Target, the putative initiator RepB protein from Neisseriaceae: MEIEKRFTVYEIEQVAQLSSGYAMRLYEFFMQYFDKQTGKGWLEVSLVDLRFRFGLLPNEYARIGNFKTRVIDYSINEINKKTDLTATYEQRKNGRVITGFRFEFTRKQQQ

Starting antibody Fv, with heavy (H:) and light (L:) chains each numbered sequentially: VH: QVQLVQSGAEVKKPGASVKVSCKASGYTFTSSTMNWMRQAPGQGLEWMGWIILRYGITKYADKFQGRVTFTLDTSISTAYMELSRLRSDDTAVYYCARAKSLFDYFDYWGQGTLVTVSS VL: DVVMTQSPLSLPVTLGQPASISCRSSQSSHGIPVSNDLHWYLQKPGQSPQLLIYKVSNRASGVPDRFSGSGSGTDFTLKISRVEAEDVGVYYCMQSLIAPFTFGQGTKLEIK

Predicted complex (target, then binder):
Amino acid sequence: MEIEKRFTVYEIEQVAQLSSGYAMRLYEFFMQYFDKQTGKGWLEVSLVDLRFRFGLLPNEYARIGNFKTRVIDYSINEINKKTDLTATYEQRKNGRVITGFRFEFTRKQQQ
Amino acid sequence: QVQLVQSGAEVKKPGASVKVSCKASGYTFTSSTMNWMRQAPGQGLEWMGWIILRYGITKYADKFQGRVTFTLDTSISTAYMELSRLRSDDTAVYYCARAKSLFDYFDYWGQGTLVTVSS
Amino acid sequence: DVVMTQSPLSLPVTLGQPASISCRSSQSSHGIPVSNDLHWYLQKPGQSPQLLIYKVSNRASGVPDRFSGSGSGTDFTLKISRVEAEDVGVYYCMQSLIAPFTFGQGTKLEIK
């Protein structure tokens, strides 16, 4: 099964809770950089690469505000609500132009 | 030669339950998801949910949550859909369909199972 | 839920003529287009649905090249360059990006 090449058994249980294919792809992306020892991870990615990894055509969500709201924020909310992770992000800029994002994510277990 | 063969037509009374089977052949059963759809007479298609066959992990459309249960028996490569507390508007043809992954298209469909709910 | 709206719902076509079917995804309060997760199925009379086009423009195995799919975001089109008698049936679009997966209402293609 293609999903077993992308996720461990535990991770499959998490992504099966998601209602969005974008959220599933973002979770997969996070887990590639997740440090099991610390229960934390981070990922810095260019806007171009992130859009490519979501499978977006150049004209889809071309306005950065729509991309952030309708793809990133929606996916982060799904992950935070339905999986074992809590994630946030910060924007990266070159001058006044947004060029990428830094995501930080941690496992929810606190005790 | 992927094939999905479903159980035969059923006639039920309101309040009863029905269990439809979907037997897979021609591929590794646990390498896929099984999705369930229904089609009321003269109507369009409605997705009911999925089951991840290797792990038995299910997702149900909200409309069916609490009335539908997906199960499987890997030893005979068979998935099951059980719908309880049947109503006349549950009269439909029920389909199983295979997908290779989550959030994916359905490449093979069963032949359908007519379930008639009549008083 | 994402609503898939097909147009037309009834499509009478003369043999050998082209046909075109539109599918649009309505943006909910969340506003997520279906992008590449748009697929087409054909249900011939008395049969179960069969995959016709997947991920907007890819023909399933055995599907003739007179069928083509296009579109992006919220607007998608299925075209048949020359309709043949075997093309009769109901065509459905489906989105697989947001659960629950949803189908269009169907377009019944008939030979007039």

All structures and binding effects described here were predicted by computation, and none was measured.

## Round 1: H:F103Y and L:S35R

Given H:F103Y and L:S35R, the binder was predicted to bind far worse than the starting design, which remained the baseline. H:Phe103 in CDR-H3 had rested against target Ser19, Ser20, Gly21 and Met24, where a loop ran into a helix. L:Ser35 in CDR-L1 had hydrogen-bonded to target Tyr22 and Glu60. The edited antibody could not be placed reliably, so there were no new contacts to inspect. Either the added hydroxyl or the much longer arginine may have been hard to accommodate.

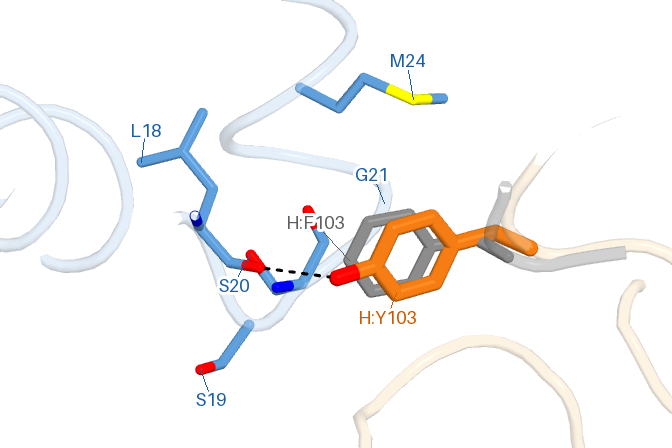
H:F103Y beside target Leu18, Ser19, Ser20, Gly21 and Met24, with the old side chain gray, the new one orange and the target blue. Here and below, any dashes link polar atoms that lie close in one sampled model; the description keeps to bonds found in a majority of the models.

## Round 2: H:T30W, H:R54Y and H:F103H

Carrying H:T30W, H:R54Y and H:F103H, the modelled complex appeared less stable than the baseline. H:Trp30 in CDR-H1 reached target Lys5, whereas threonine had made no lasting contact. In CDR-H2, however, H:Tyr54 gave up the arginine's salt bridge to target Glu4 and found no new partner. H:His103, smaller and more polar than phenylalanine, kept target Gly21 and Met24 but lost Ser19 and Ser20. These losses probably outweighed the gains, which included new contacts elsewhere with target Phe7 and Ala16. The edits were dropped.

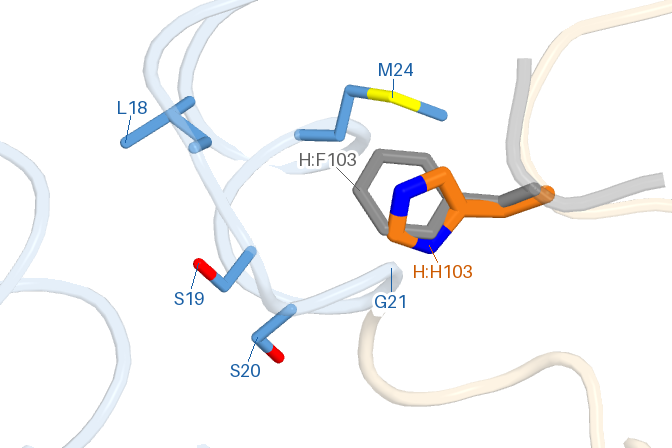
H:F103H with target Leu18 through Gly21 and Met24.

## Round 3: H:L102F and H:F103S

The mutant with H:L102F and H:F103S was classed as strongly affinity-reducing in the prediction and was set aside. H:Leu102 had lain against target Ile3 and Met24, sharing the methionine with H:Phe103. No dependable bound arrangement emerged for the mutant. Moving the aromatic ring one place along CDR-H3 and leaving a small polar serine behind plausibly spoiled this hydrophobic fit.

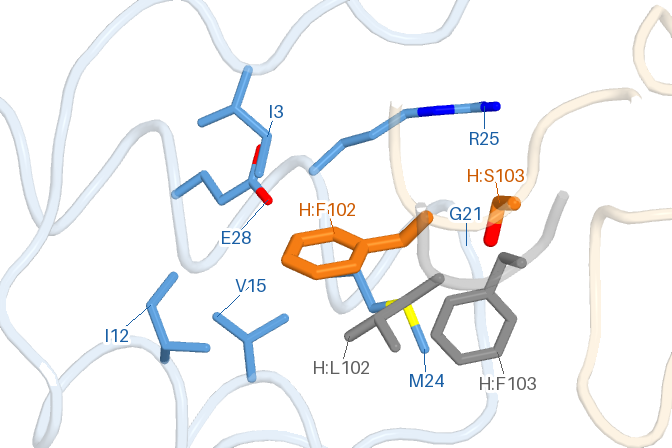
H:L102F and H:F103S among target residues including Ile3, Ile12, Gly21 and Met24.

## Round 4: H:I57V, L:L97Y and L:I98N

With H:I57V, L:L97Y and L:I98N, the interaction was predicted to be heavily disfavoured, and the baseline stood. H:Ile57 in CDR-H2 had contacted target Glu13. In CDR-L3, L:Leu97 had leaned on target Gly21 and Tyr22, with a main-chain hydrogen bond to the glycine, while L:Ile98 covered target Ser20. The variant's placement was too uncertain to show what failed. A bulky tyrosine next to a polar asparagine may have disturbed that close backbone approach, though the shorter valine could also have contributed.

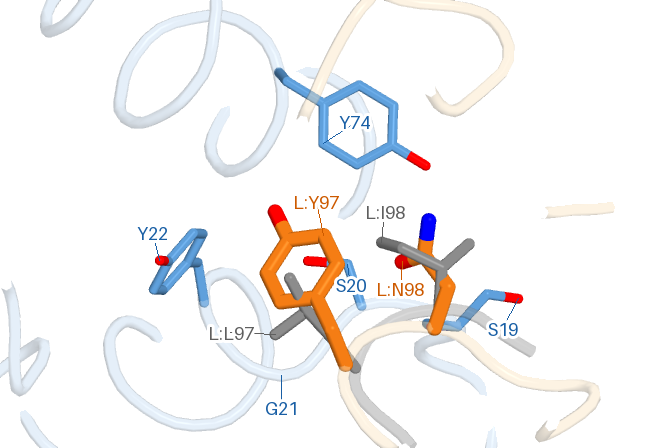
L:L97Y and L:I98N near target Ser19 through Tyr22 and Tyr74.

## Round 5: H:F103W and L:G31Y

Bearing H:F103W and L:G31Y, the binder was expected to bind less strongly, so neither edit was kept. H:Trp103 preserved the phenylalanine's contacts and added target Leu18. In CDR-L1, L:Tyr31 lost the glycine's backbone hydrogen bond to target Tyr61 and made no stable contact of its own. Glycine allows backbone conformations that tyrosine resists, so the cost may have lain in that loop, although the effect of the tryptophan could not be separated.

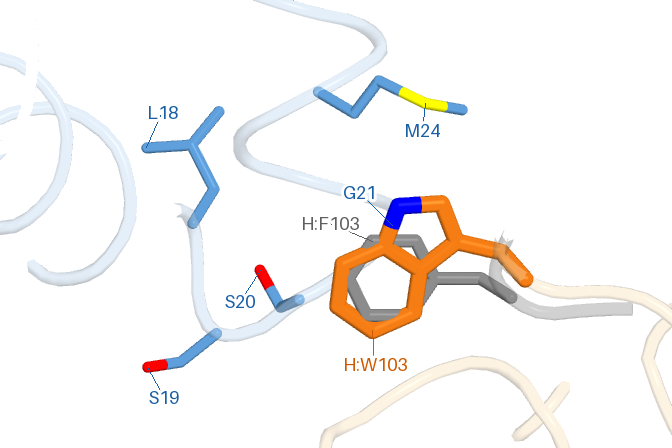
H:F103W alongside target Leu18 through Gly21 and Met24.

## Round 6: H:Y55F and L:I32L

Given H:Y55F and L:I32L, the binder was predicted to bind about as well as before, leaving the baseline unchanged. Without the hydroxyl, H:Phe55 in CDR-H2 lost the hydrogen bond to target Glu4 but stayed against Val9 and Ile12. L:Leu32 let go of target Tyr22 and Tyr74, which the isoleucine had touched. Either those contacts mattered little, or they were offset as H:Ile52 met target Ile12 and H:Lys59 bonded to the backbone of target Ala16.

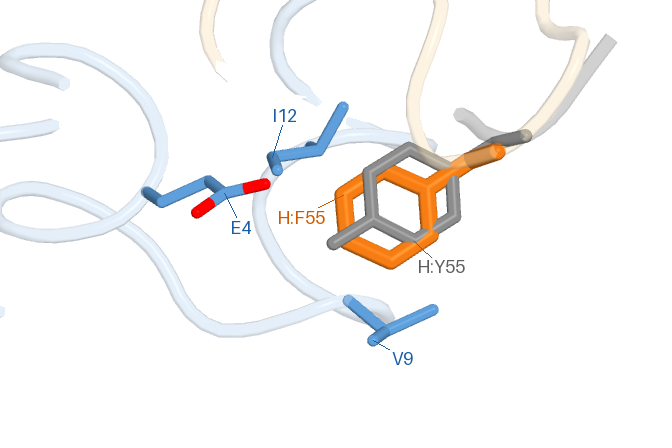
H:Y55F with target Glu4, Val9 and Ile12.

## Round 7: H:K59R and L:A99V

Carrying H:K59R and L:A99V, the modelled complex appeared more stable and became the baseline. H:Lys59 in CDR-H2 had hydrogen-bonded to target Ser19. Arginine kept that bond and also engaged the target backbone at Ala16, Gln17 and Leu18. Its broad guanidinium group suits a run of exposed carbonyls, and the nearby positive charge of target Lys82 was apparently tolerated. In CDR-L3, L:Val99 retained the alanine's packing and main-chain bond with target Ser19. The contacts pointed toward the arginine, but neither edit was tested alone.

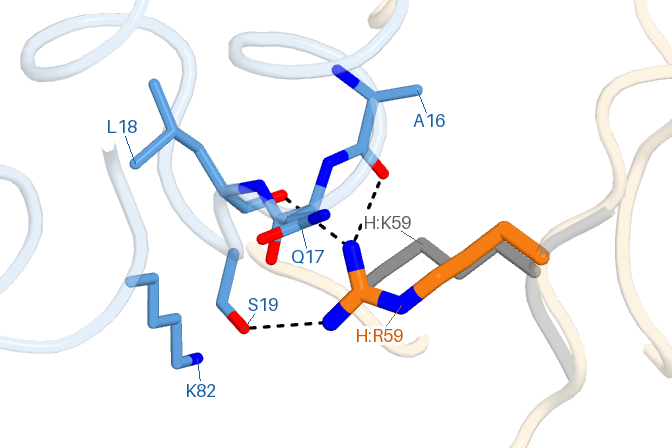
H:K59R with target Ala16 through Ser19 and Lys82.

## Round 8: H:R59K and L:S35G

The mutant with H:R59K and L:S35G was computed to be roughly affinity-neutral and was not adopted. Of the arginine's hydrogen bonds, lysine kept only that to the backbone of target Gln17. L:Gly35 lost the serine's bond to target Glu60 and merely grazed the surface. Meanwhile H:Lys100 formed a main-chain bond with target Ile3, and L:Asn36 settled against target Gly55. A loss at H:59 may therefore have been balanced by an adjustment that the glycine allowed.

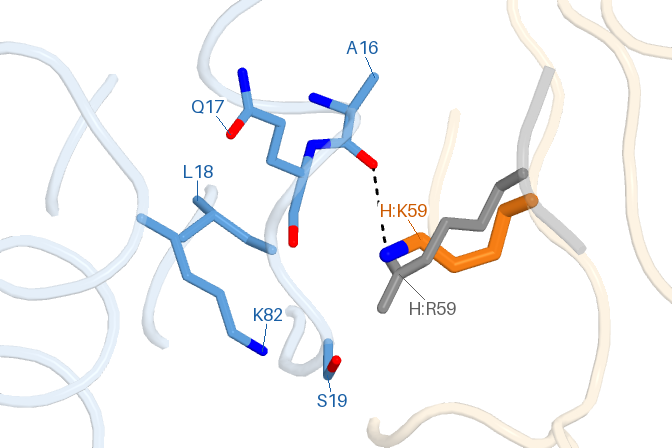
H:R59K beside target Ala16 through Ser19 and Lys82.

## Round 9: H:S32W and L:S35H

With H:S32W and L:S35H, the predicted interaction was essentially unaffected, and the round 7 design stayed the baseline. Despite its size, H:Trp32 in CDR-H1 only brushed target Met1, as serine had. L:His35 replaced the hydrogen bond to target Glu60 with packing against the same residue, and H:Lys100 picked up target Glu2. The extra bulk seemed to find little useful surface to bury.

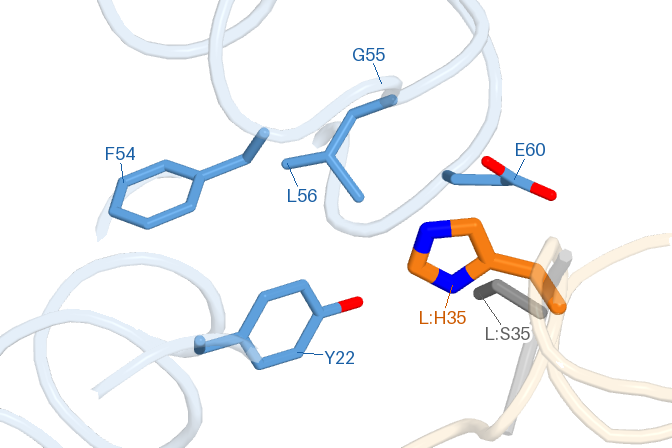
L:S35H near target Tyr22, Phe54, Gly55, Leu56 and Glu60.

## Round 10: H:R54G, H:Y55T and L:S35G

Bearing H:R54G, H:Y55T and L:S35G, the binder was predicted to bind more strongly, and all three edits entered the baseline. The edited sites alone did not explain this. H:Gly54 lost the salt bridge to target Glu4, H:Thr55 kept target Ile12 but released Glu4 and Val9, and L:Gly35 lost the bond to target Glu60.

The gains came in CDR-H3, where H:Lys100 bonded main chain to main chain with target Ile3 and H:Ser101 hydrogen-bonded to target Arg6. Smaller side chains perhaps let the antibody seat differently. The Ile3 bond had also appeared in round 8, which shared L:S35G, although that variant brought no net gain.

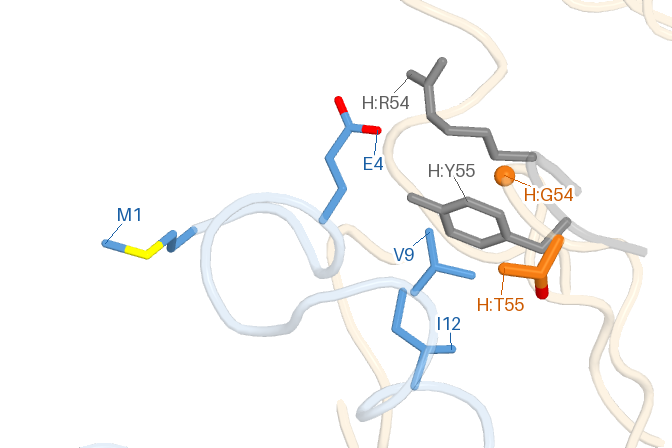
H:Y55T and H:R54G with target Met1, Glu4, Val9 and Ile12.

## Round 11: H:F103L and L:N36Q

Given H:F103L and L:N36Q, the binder was expected to bind worse, and the baseline was retained. H:Leu103 held only target Met24, suggesting that a branched aliphatic group could not cover Ser19 through Gly21 as the flat ring had. In CDR-L1, L:Asn36 had bonded to the backbone of target Gly55 through both its main chain and its side chain. The longer glutamine lost that hold and just skimmed target Leu57. The CDR-H3 bonds to target Ile3 and Arg6 also disappeared.

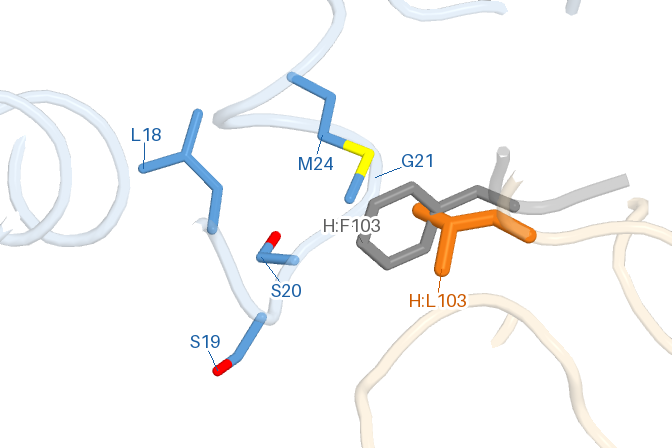
H:F103L next to target Leu18 through Gly21 and Met24.

## Round 12: H:K100L and H:F103R

The mutant with H:K100L and H:F103R was predicted to be sharply affinity-reducing and was discarded. H:Leu100 lost the main-chain bond to target Ile3 and made only glancing contact with Met1. H:Arg103 kept target Gly21 and Met24 but left Ser19 and Ser20 and came up against Arg25, where the like charges probably repelled. H:Ser101 also parted from target Arg6, and L:Ile98 from target Ser20.

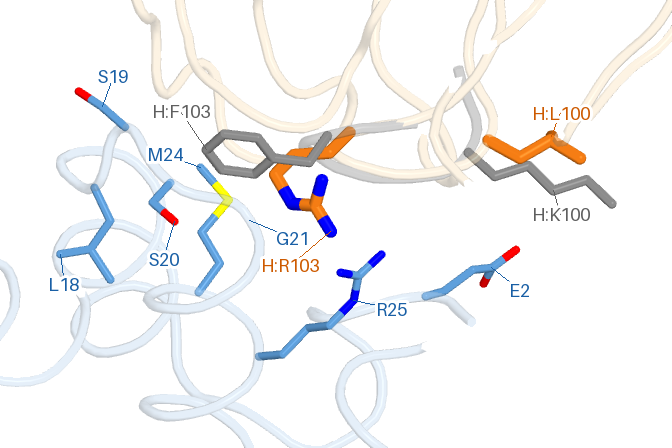
H:F103R and H:K100L among target residues including Glu2, Gly21, Met24 and Arg25.

## Round 13: H:S31K, H:L102I and H:F103Q

With H:S31K, H:L102I and H:F103Q, the computed interaction was strongly disfavoured, so the baseline held. H:Lys31 in CDR-H1 kept the serine's contact with target Glu4 but lost Glu2, despite its complementary charge. H:Ile102 preserved target Ile3 and Met24 and added Met1. The flexible, polar H:Gln103 retained only target Met24. As in round 11, loss of the ring's coverage came with loss of the CDR-H3 bonds to target Ile3 and Arg6, making H:F103Q the likeliest cause, though an unproven one.

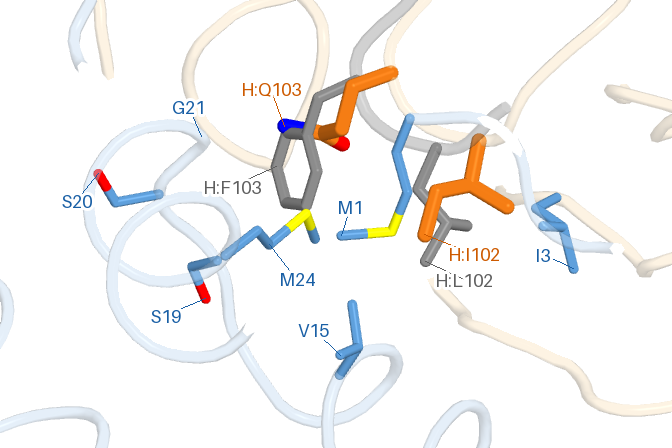
H:F103Q and H:L102I with target residues including Met1, Ile3, Ser19 through Gly21 and Met24.

## Round 14: H:G54R and L:N36T

Carrying H:G54R and L:N36T, the modelled complex appeared more stable than the baseline, and both edits were kept. Now next to a threonine, the restored H:Arg54 lay along target Glu4 and Val9, where glycine had made no lasting contact. It bonded to the Glu4 backbone instead of remaking the original salt bridge. L:Thr36 kept the main-chain bond to target Gly55 and exchanged the asparagine's side-chain bond for compact packing. H:Ser31 also gained a main-chain bond to target Ile3, and H:Thr33 closed against the same residue. A fuller grip on the target's N-terminal segment plausibly helped, but the two edits' contributions were not separated.

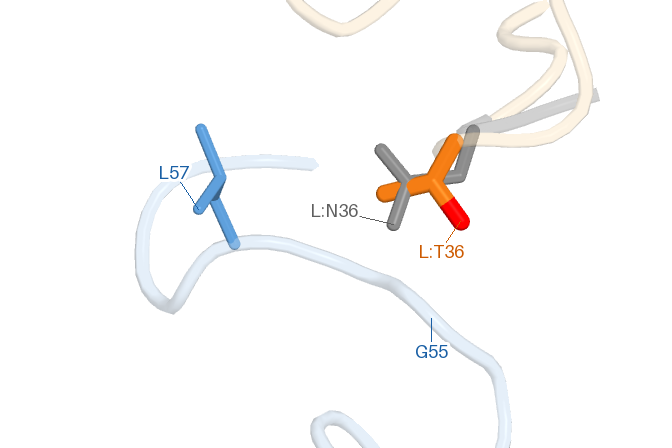
L:N36T beside target Gly55 and Leu57.

## The resulting design and what the target favoured

The round 14 design was the best overall and was predicted to bind far better than the start. It carried H:Y55T, H:K59R, L:S35G, L:N36T and L:A99V.

Final sequence: VH: QVQLVQSGAEVKKPGASVKVSCKASGYTFTSSTMNWMRQAPGQGLEWMGWIILRTGITRYADKFQGRVTFTLDTSISTAYMELSRLRSDDTAVYYCARAKSLFDYFDYWGQGTLVTVSS VL: DVVMTQSPLSLPVTLGQPASISCRSSQSSHGIPVGTDLHWYLQKPGQSPQLLIYKVSNRASGVPDRFSGSGSGTDFTLKISRVEAEDVGVYYCMQSLIVPFTFGQGTKLEIK

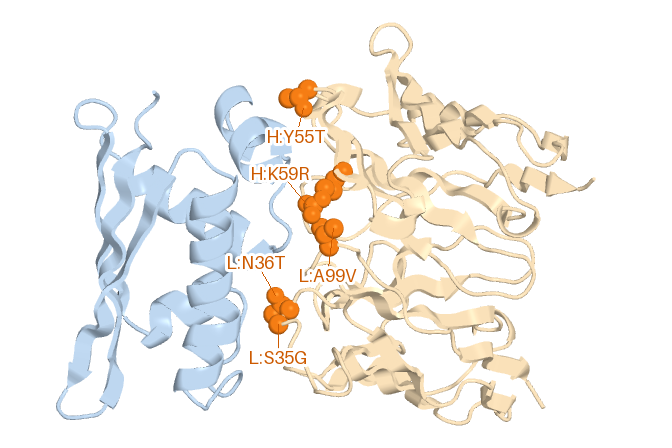
The whole final complex, with the target pale blue, the binder pale orange and the side chains that differ from the start as orange spheres.

The predictions most consistently favoured phenylalanine at H:103, covering target Ser19 through Gly21 and Met24, with an aliphatic neighbour at H:102 on target Ile3 and Met24. Every variant that replaced the phenylalanine fared worse, although each carried other edits too. Alongside it, the favoured designs kept aliphatic residues at L:97 to L:99, with main-chain bonds to target Gly21 and Ser19, and used arginine at H:59 to donate hydrogen bonds to the backbone of the adjoining target loop.

Around this core, the predictions favoured compact side chains and bonds to the target's backbone. Glycine at L:35 and threonine at L:36 suited the loop around target Gly55. Threonine at H:55 met target Ile12, arginine at H:54 reached the backbone of target Glu4, and the main chains of H:Ser31 and H:Lys100 held target Ile3. The original side-chain bonds from H:55 to target Glu4 and from L:35 to target Glu60 looked dispensable. The changes to avoid, as far as combined edits could show, were a polar, smaller or larger residue at H:103, especially a positive one facing target Arg25, along with added bulk at L:31 or L:97 and a longer side chain at L:36.